# Editing a minibinder against a SapC family protein

The target, a SapC family protein from Sulfurimonadaceae: MYQNVEPINSIAHLKCGIKEINSFAYAKELIHAPITVAEFYESCKDYPIVFAKDASESWSALALIGFKEKENLFIDDKGIWEKNRYIPAFIRRYPFIFVAQEGSEELTLAFDITCKEENCKTAERCFFDEDAKATPFLQGIMSFLTQFQNDAKATAEFIKQLDDWELLEARMANIVTPTGETFTLNGFYVINEEKLRHIGKKKKEEINAKNAIPLITAHLISLSNIQRFGNR

The starting binder, 73 residues long: MKFDYDDDELEFILIVAREFGDLILEVLKTKEDFEEFIQFAIELFKKYRDDGHPDIEEMIEEVREWLEKKRRR

Here is the predicted structure of the unmutated complex.
């Protein structure tokens, strides 16, 4: 997805911006995308929502967007995202990303320089104004990425709570195409409905206090989208 | 929003989520829509239990009608 990421600064990038991005081709090989709990209600109609751990033992929620290796089901051969589908914020943040600088825990705004426009002519996509101050465009990017990062932390905490309630189970999904080919999706977790039905009174009070039932419902309903993958 | 439900009401929510998953996905678009649906399901189940006639088929049909009314909007 990202090719060559460099920090944005007012010295090196004073007259820079980004090229117009008319395509999601940069996401054409993704088969899942991280989503936040704020995105569940829009995502559940289009994608199965599942849970997974990364290598650092952090939980994330994933929208499943493909079942064949390196094939995003929702992007056509022209790089157009399928109409009337929610596009995850993780996809929409491209070409921007926060990076850690060497020797620092602080995060810096960076971008994929393959999208760099050296002499930015369209003020709506330029990083800095004539006084070397961040434009409303760059400020909006910073705000979006900050919100996304905060929402990702809240999502990890929510899923950790599901795990602490002992509601998560590892699952595999088998996809059978109309031609009879079979594919297996694994390495993810879902909520076990039987455990949820038999959850103890104290945990049930905690679930309700955290207003978790709408999120759990959206997640469970989203799983019906898995069968639609096989019908594509 | 906090919901007031017992084990039977939670089970009913899970049953209707499975029965109407595709219709729910078509009709409910926002967090508020999902909260409204959950509250409706809870109140519907309480109504039938209070009347002494827990008829699951009638409750399922009322859920269908509620969702169909939402879809026509």
């Amino acid at each position: 997805m990202y090719q060559n990421v460099e920090p944005i600064n007012s010295i090196a990038h004073l007259k820079c911006g980004i090229k117009e991005i008319n395509s999601f081709a940069y996401a054409k090989e993704l088969i899942h995308a991280p989503i936040t709990v704020a995105e569940f209600y829009e995502s559940c109609k289009d994608y199965p929502i599942v849970f997974a751990k990364d290598a650092s033992e952090s939980w994330s929620a994933l929208a499943l967007i493909g079942f064949k290796e390196k094939e995003n089901l929702f992007i056509d051969d022209k790089g157009i995202w399928e109409k009337n589908r929610y596009i995850p914020a993780f996809i929409r943040r491209y070409p921007f990303i926060f990076v850690a600088q060497e020797g620092s825990e602080e995060l810096t705004l960076a971008f994929d320089i393959t999208c760099k426009e050296e002499n930015c002519k369209t003020a709506e996509r330029c990083f800095f104004d004539e006084d070397a101050k961040a434009t409303p465009f760059l400020q909006g990017i910073m705000s979006f990425l900050t919100q996304f990062q905060n929402d990702a932390k809240a999502t990890a905490e929510f899923i950790k709570q599901l795990d602490d309630w002992e509601l998560l189970e590892a699952r595999m999904a088998n996809i059978v195409t109309p031609t009879g080919e079979t594919f297996t999706l694994n390495g993810f977790y879902v909520i076990n409905e039987e455990k949820l039905r038999h959850i103890g009174k104290k945990k049930k009070e905690e679930i309700n206090a955290k207003n978790a039932i709408p999120l759990i419902t959206a997640h469970l309903i989203s799983l019906s989208n898995i069968q639609r993958f096989g019908n594509r | 929003m906090k919901f007031d439900y017992d084990d039977d009401e939670l089970e009913f929510i899970l049953i209707v989520a499975r029965e109407f998953g595709d219709l729910i996905l078509e009709v409910l678009k926002t967090k508020e829509d999902f909260e409204e649906f959950i509250q409706f399901a809870i109140e519907l189940f309480k109504k039938y239990r209070d009347d002494g006639h827990p008829d699951i088929e009638e409750m399922i049909e009322e859920v269908r009608e509620w969702l169909e009314k939402k879809r026509r909007r």

The site is mostly helical. Target residues L196, I213, P214, L220 and I221 offer nonpolar surface, with Y41 and C44 alongside. Charged target residues include K45, E193, R197, K204 and R228. All structures and binding outcomes here are computed, not measured.

## Step 1: D7Q, K29W, K31I

Binder D7 forms a salt bridge with target K204, while K29 grazes target Y41 and K31 rests against it. These edits are predicted to impair binding severely. The variant has no reliable placement, so its contacts cannot explain why. The starting binder stays.

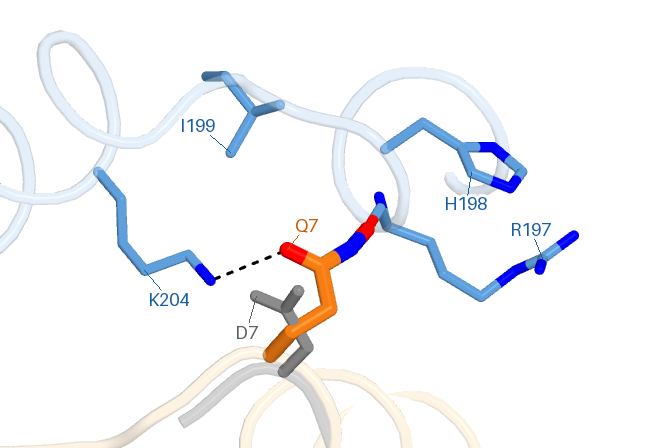
D7Q near target R197, H198, I199 and K204, with the old side chain gray, the new one orange and target residues blue. Only one of the repeated predictions is pictured each time, with dashes for its possible hydrogen bonds; the description keeps to bonds found in a majority of the models.

## Step 2: I13L, G21P, L25K

Binder I13 and G21 only brush target T217 and I221, respectively, while L25 lies against target C44, K45 and I221. In predicted binding, the variant has a large advantage over the starting design.

K25 keeps the K45 and I221 contacts and hydrogen-bonds to target S224 and N225, despite the like charge of nearby R228. P21 settles against S224, and L13 remains marginal. Lysine may fit because its hydrocarbon stem covers nonpolar surface while its tip reaches polar partners. All three edits carry forward.

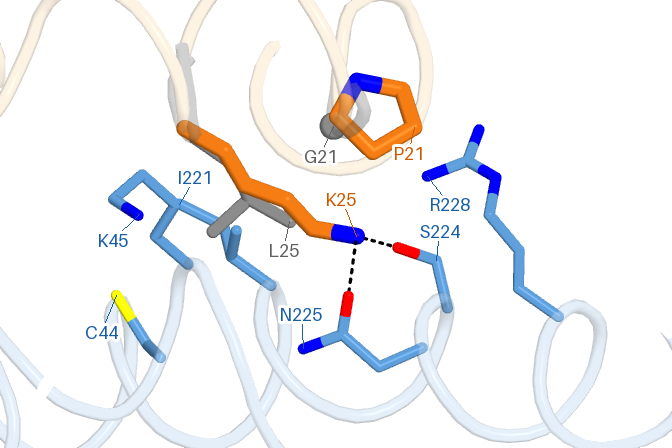
L25K and G21P with target C44, K45, I221, S224, N225 and R228.

## Step 3: M1S, K31Q

The backbone of binder M1 hydrogen-bonds to target N211, and K31 leans on target Y41. Predicted affinity is essentially neither gained nor lost. S1 has no lasting contact, while Q31 still meets Y41, suggesting that this contact needs no positive charge. Neither edit is kept.

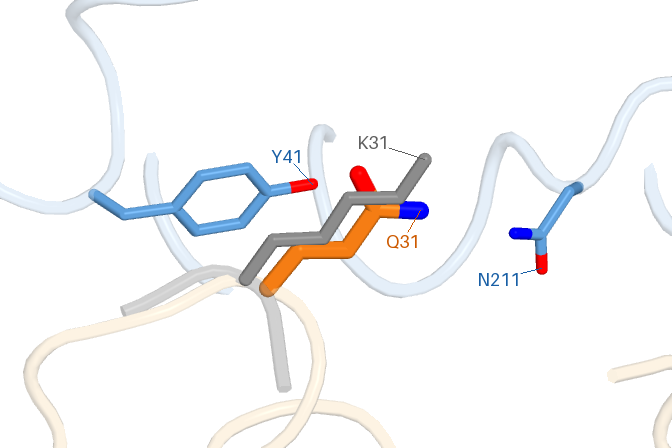
K31Q with target Y41 and N211.

## Step 4: E11D, L28V

Binder E11 makes a salt bridge with target R197, and L28 skims target Y41. The predicted interface is about as good as that of the best design so far. D11 preserves the bridge, so either acid seems adequate, and V28 gives up only a faint contact. The edits are set aside.

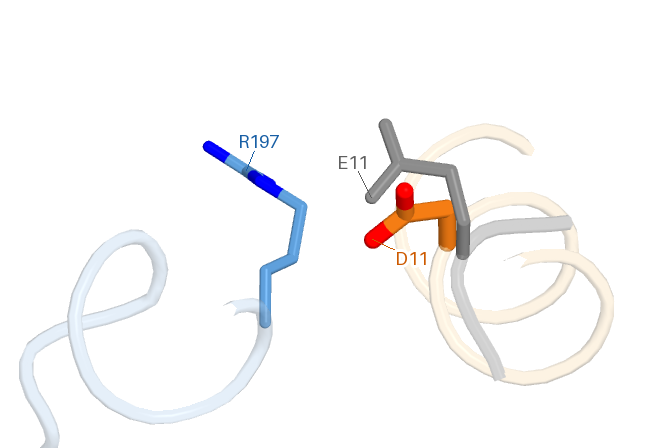
E11D beside target R197.

## Step 5: K2Q, D22R, E35R

Binder D22 pairs with target R228. K2 lightly touches target N208 and A209, as E35 does N211 and P214. The variant is the weaker predicted binder.

Q2 sits more snugly, but R22 loses the salt bridge and binder M1 loses its hydrogen bond. Turning two acids into arginines beside a largely basic site is a plausible cause. Nothing carries forward.

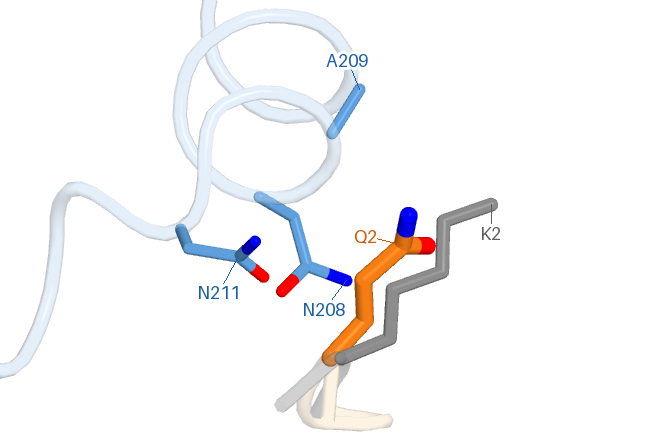
K2Q with target N208, A209 and N211.

## Step 6: R18L, K25D

Binder R18 forms a salt bridge with target E193, and K25 reaches across target I221 to S224 and N225. The predicted result is a large impairment, with no trustworthy bound arrangement. Aspartate may be too short to replace lysine, but its effect cannot be separated from the loss of R18. Both edits are dropped.

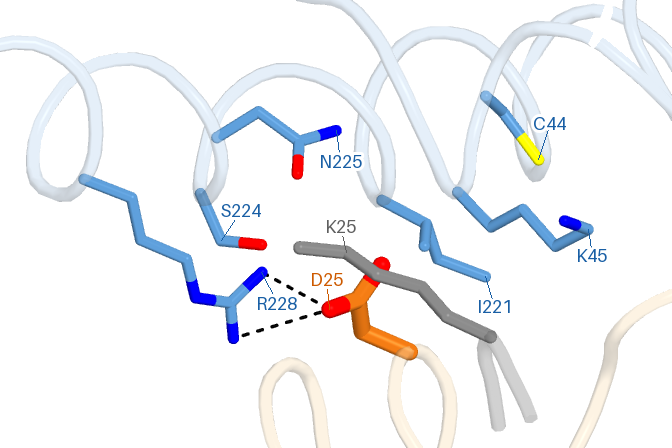
K25D with target C44, K45, I221, S224, N225 and R228.

## Step 7: F3R, K25M, K31R

Binder F3 covers target P214, K25 hydrogen-bonds to target S224 and N225, and K31 contacts target Y41. The predicted advantage goes to the best design so far, by a wide margin, so it stays.

R3 loses P214, while R31 retains Y41. M25 makes the same contacts as the original leucine, without the hydrogen bonds. That fits a preference for a polar tip here, though F3R may share the blame.

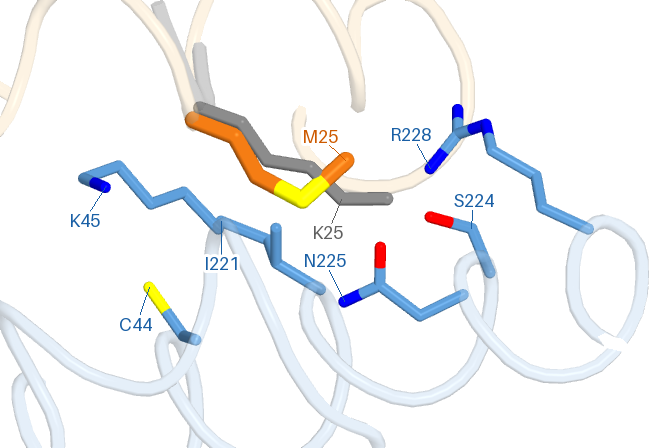
K25M with target C44, K45, I221, S224, N225 and R228.

## Step 8: D6Y, T30V

Binder D6 and T30 make glancing contact with target K204 and Y41, respectively. With these edits, much predicted affinity is lost. Both new residues remain peripheral, and binder F34 slips off target T217. The contacts do little to explain so large a drop, and the variant is discarded.

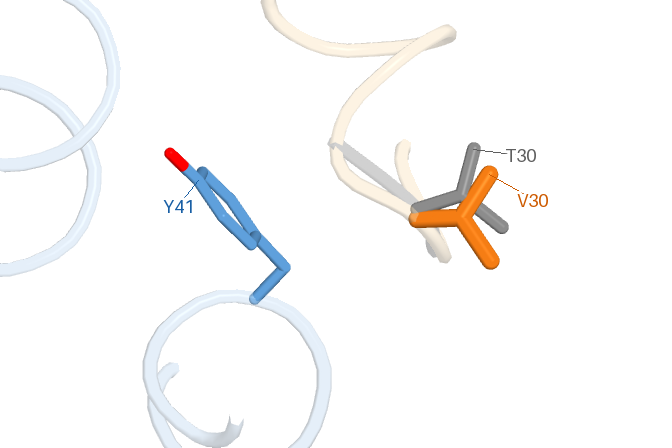
T30V beside target Y41.

## Step 9: P21K, F34S

Binder P21 sits against target S224, and F34 spans target Y41, C44, T217 and A218. The predicted interface is far poorer than that of the best design so far, and no dependable docking emerges. Serine probably cannot fill the space left by the ring, although replacing proline may also matter. Neither edit survives.

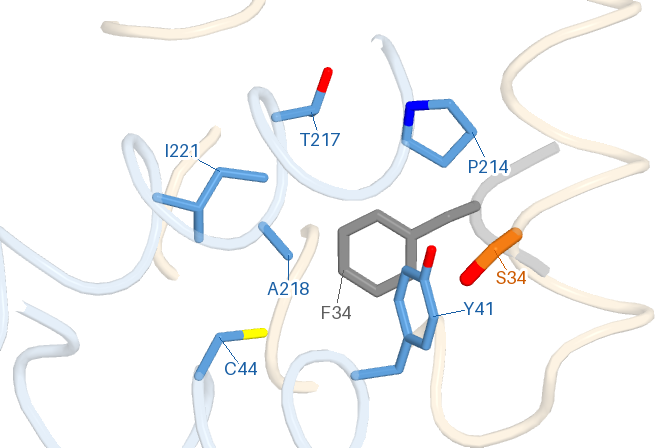
F34S, with the variant laid onto the earlier design's pose, near target Y41, C44, P214, T217, A218 and I221.

## Step 10: L14F, A17L

Binder L14 contacts target L196 and R197, while A17 scarcely reaches target I221. Built from the best design so far, this variant is predicted to be a much stronger binder.

F14 lies against target E193, L196 and L220, and L17 against T217, L220 and I221. The larger side chains probably bury nonpolar surface that was left underfilled, including the newly contacted L220. Both are kept.

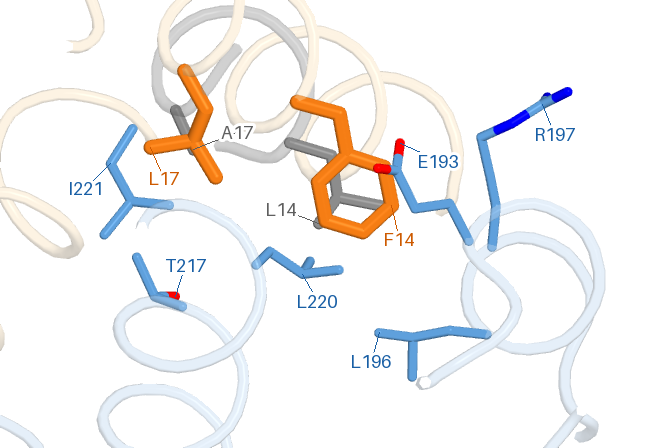
L14F and A17L with target E193, L196, R197, T217, L220 and I221.

## Step 11: I24V, K31D

Binder I24 rests on target I221, and K31 on target Y41. The pair is predicted to impair binding greatly.

V24 still touches I221 and D31 adds a hydrogen bond to Y41, but binder L17 loses target L220. Looser packing could be responsible, though the contacts leave the size of the loss unexplained. The edits are rejected.

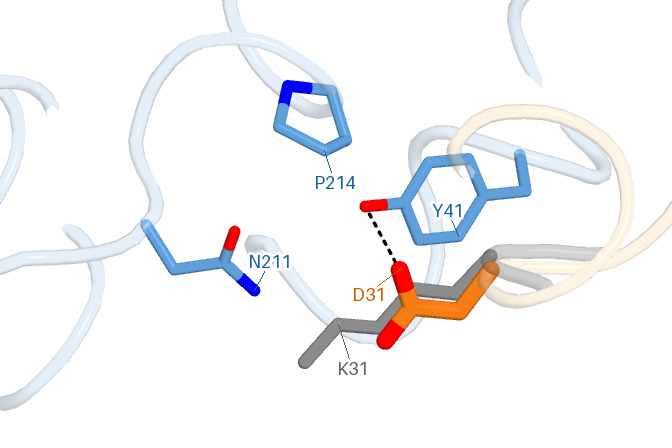
K31D with target Y41, N211 and P214.

## Step 12: Y5N, D6W

Binder Y5 lies against target K204 and I213, while D6 just grazes K204. On predicted binding, the advantage goes to the variant.

N5 makes no steady contact, but W6 hydrogen-bonds to the backbone of target L196 and nestles among R197, I199, K204, I207 and I213. Binder D7 gains a salt bridge with R197. Tyrosine made little contact from position 6 in step 8, so the fit may depend on tryptophan's shape and ring NH, or on room vacated by Y5. Both edits carry forward.

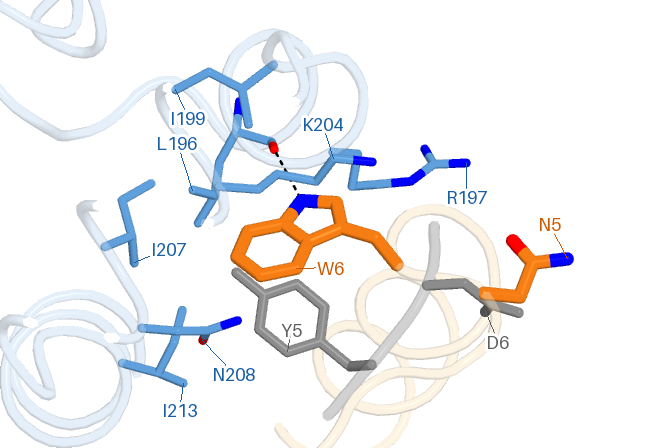
D6W and Y5N with target L196, R197, I199, K204, I207, N208 and I213.

## Step 13: M1N, F14H

Binder M1 now covers target I213 and P214, and F14 contacts target E193, R197 and L220. Predicted affinity falls sharply with these edits.

N1 disengages, and H14 hydrogen-bonds to R197 but loses L220. Binder F3 also loses contacts, and W6 its hydrogen bond. The new polar bond apparently cannot repay these losses, and neither edit is kept.

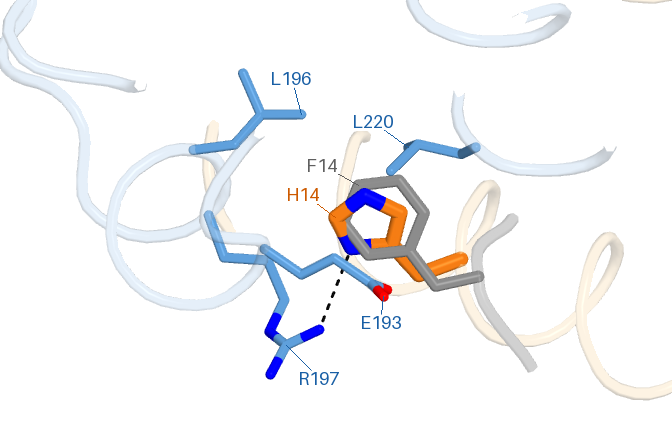
F14H with target E193, L196, R197 and L220.

## Step 14: F3Y, R18A

Binder F3 touches target N208 and I213, and R18 pairs with target E193. The predicted interface roughly equals that of the best design so far, which stays. Y3 retains only N208, and A18 loses the salt bridge. That bridge seems dispensable here, which casts more suspicion on K25D in step 6.

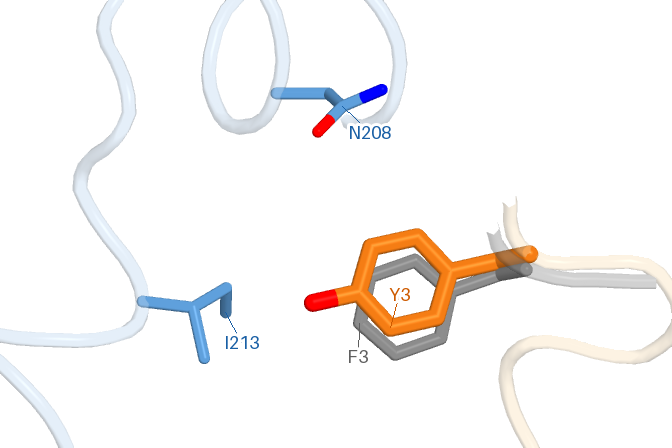
F3Y with target N208 and I213.

## Step 15: W6D, F14L, P21S

Binder W6 fills the patch around target I199 and I207, F14 reaches target L220, and P21 now only brushes target I221 and S224. The variant is predicted to be the weaker binder and is not kept.

D6 has no stable contact, L14 keeps only target R197, and S21 stays marginal. Losing the two aromatic rings is the likeliest explanation.

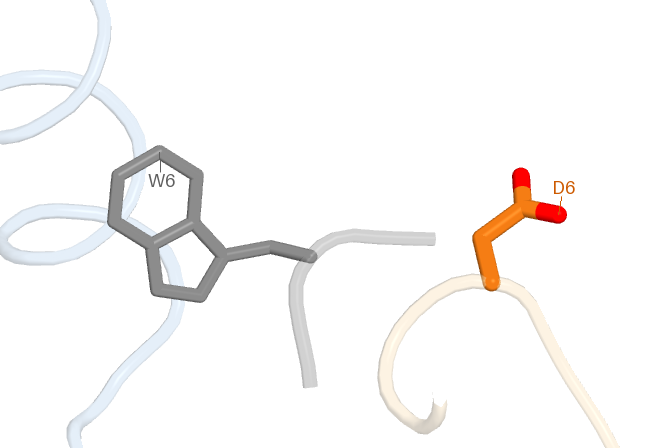
W6D, with the old binder laid onto the new pose and no target residue close enough to be drawn.

## The resulting design

The best design overall comes from step 12: MKFDNWDDELEFLFIVLREFPDLIKEVLKTKEDFEEFIQFAIELFKKYRDDGHPDIEEMIEEVREWLEKKRRR

It carries Y5N, D6W, I13L, L14F, A17L, G21P and L25K. It is predicted to bind far better than the starting design, with a confidently modelled interface.

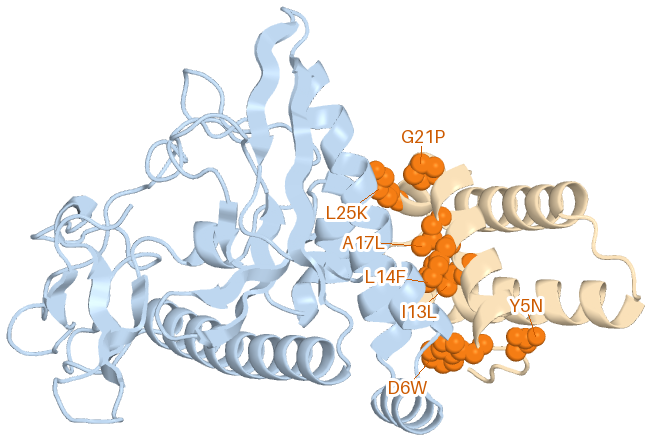
The whole final complex, target pale blue and binder pale orange, with side chains that differ from the start as orange spheres.

## What this target wants from a binder

Every step combines edits, so preferences at single positions are inferences. The predictions favor large hydrophobic side chains on the binder's first helix: tryptophan at 6 for the target's I199/I207/I213 patch, phenylalanine at 14 toward L220, and leucine at 17 against T217 and I221. Binder I24, F34 and I38 extend this coverage across target I221, Y41 and P214.

Around that core, they favor lysine at binder position 25, reaching target S224 and N225, and acids at 7, 11 and 22, facing target R197 and R228. Proline at 21 accompanies the gains, while binder R18 appears optional.

The predictions argue against shrinking the core side chains or making them polar, replacing K25 with aspartate or methionine, and swapping the acids at 22 and 35 for arginines. An added hydrogen bond does not appear to make up for lost packing.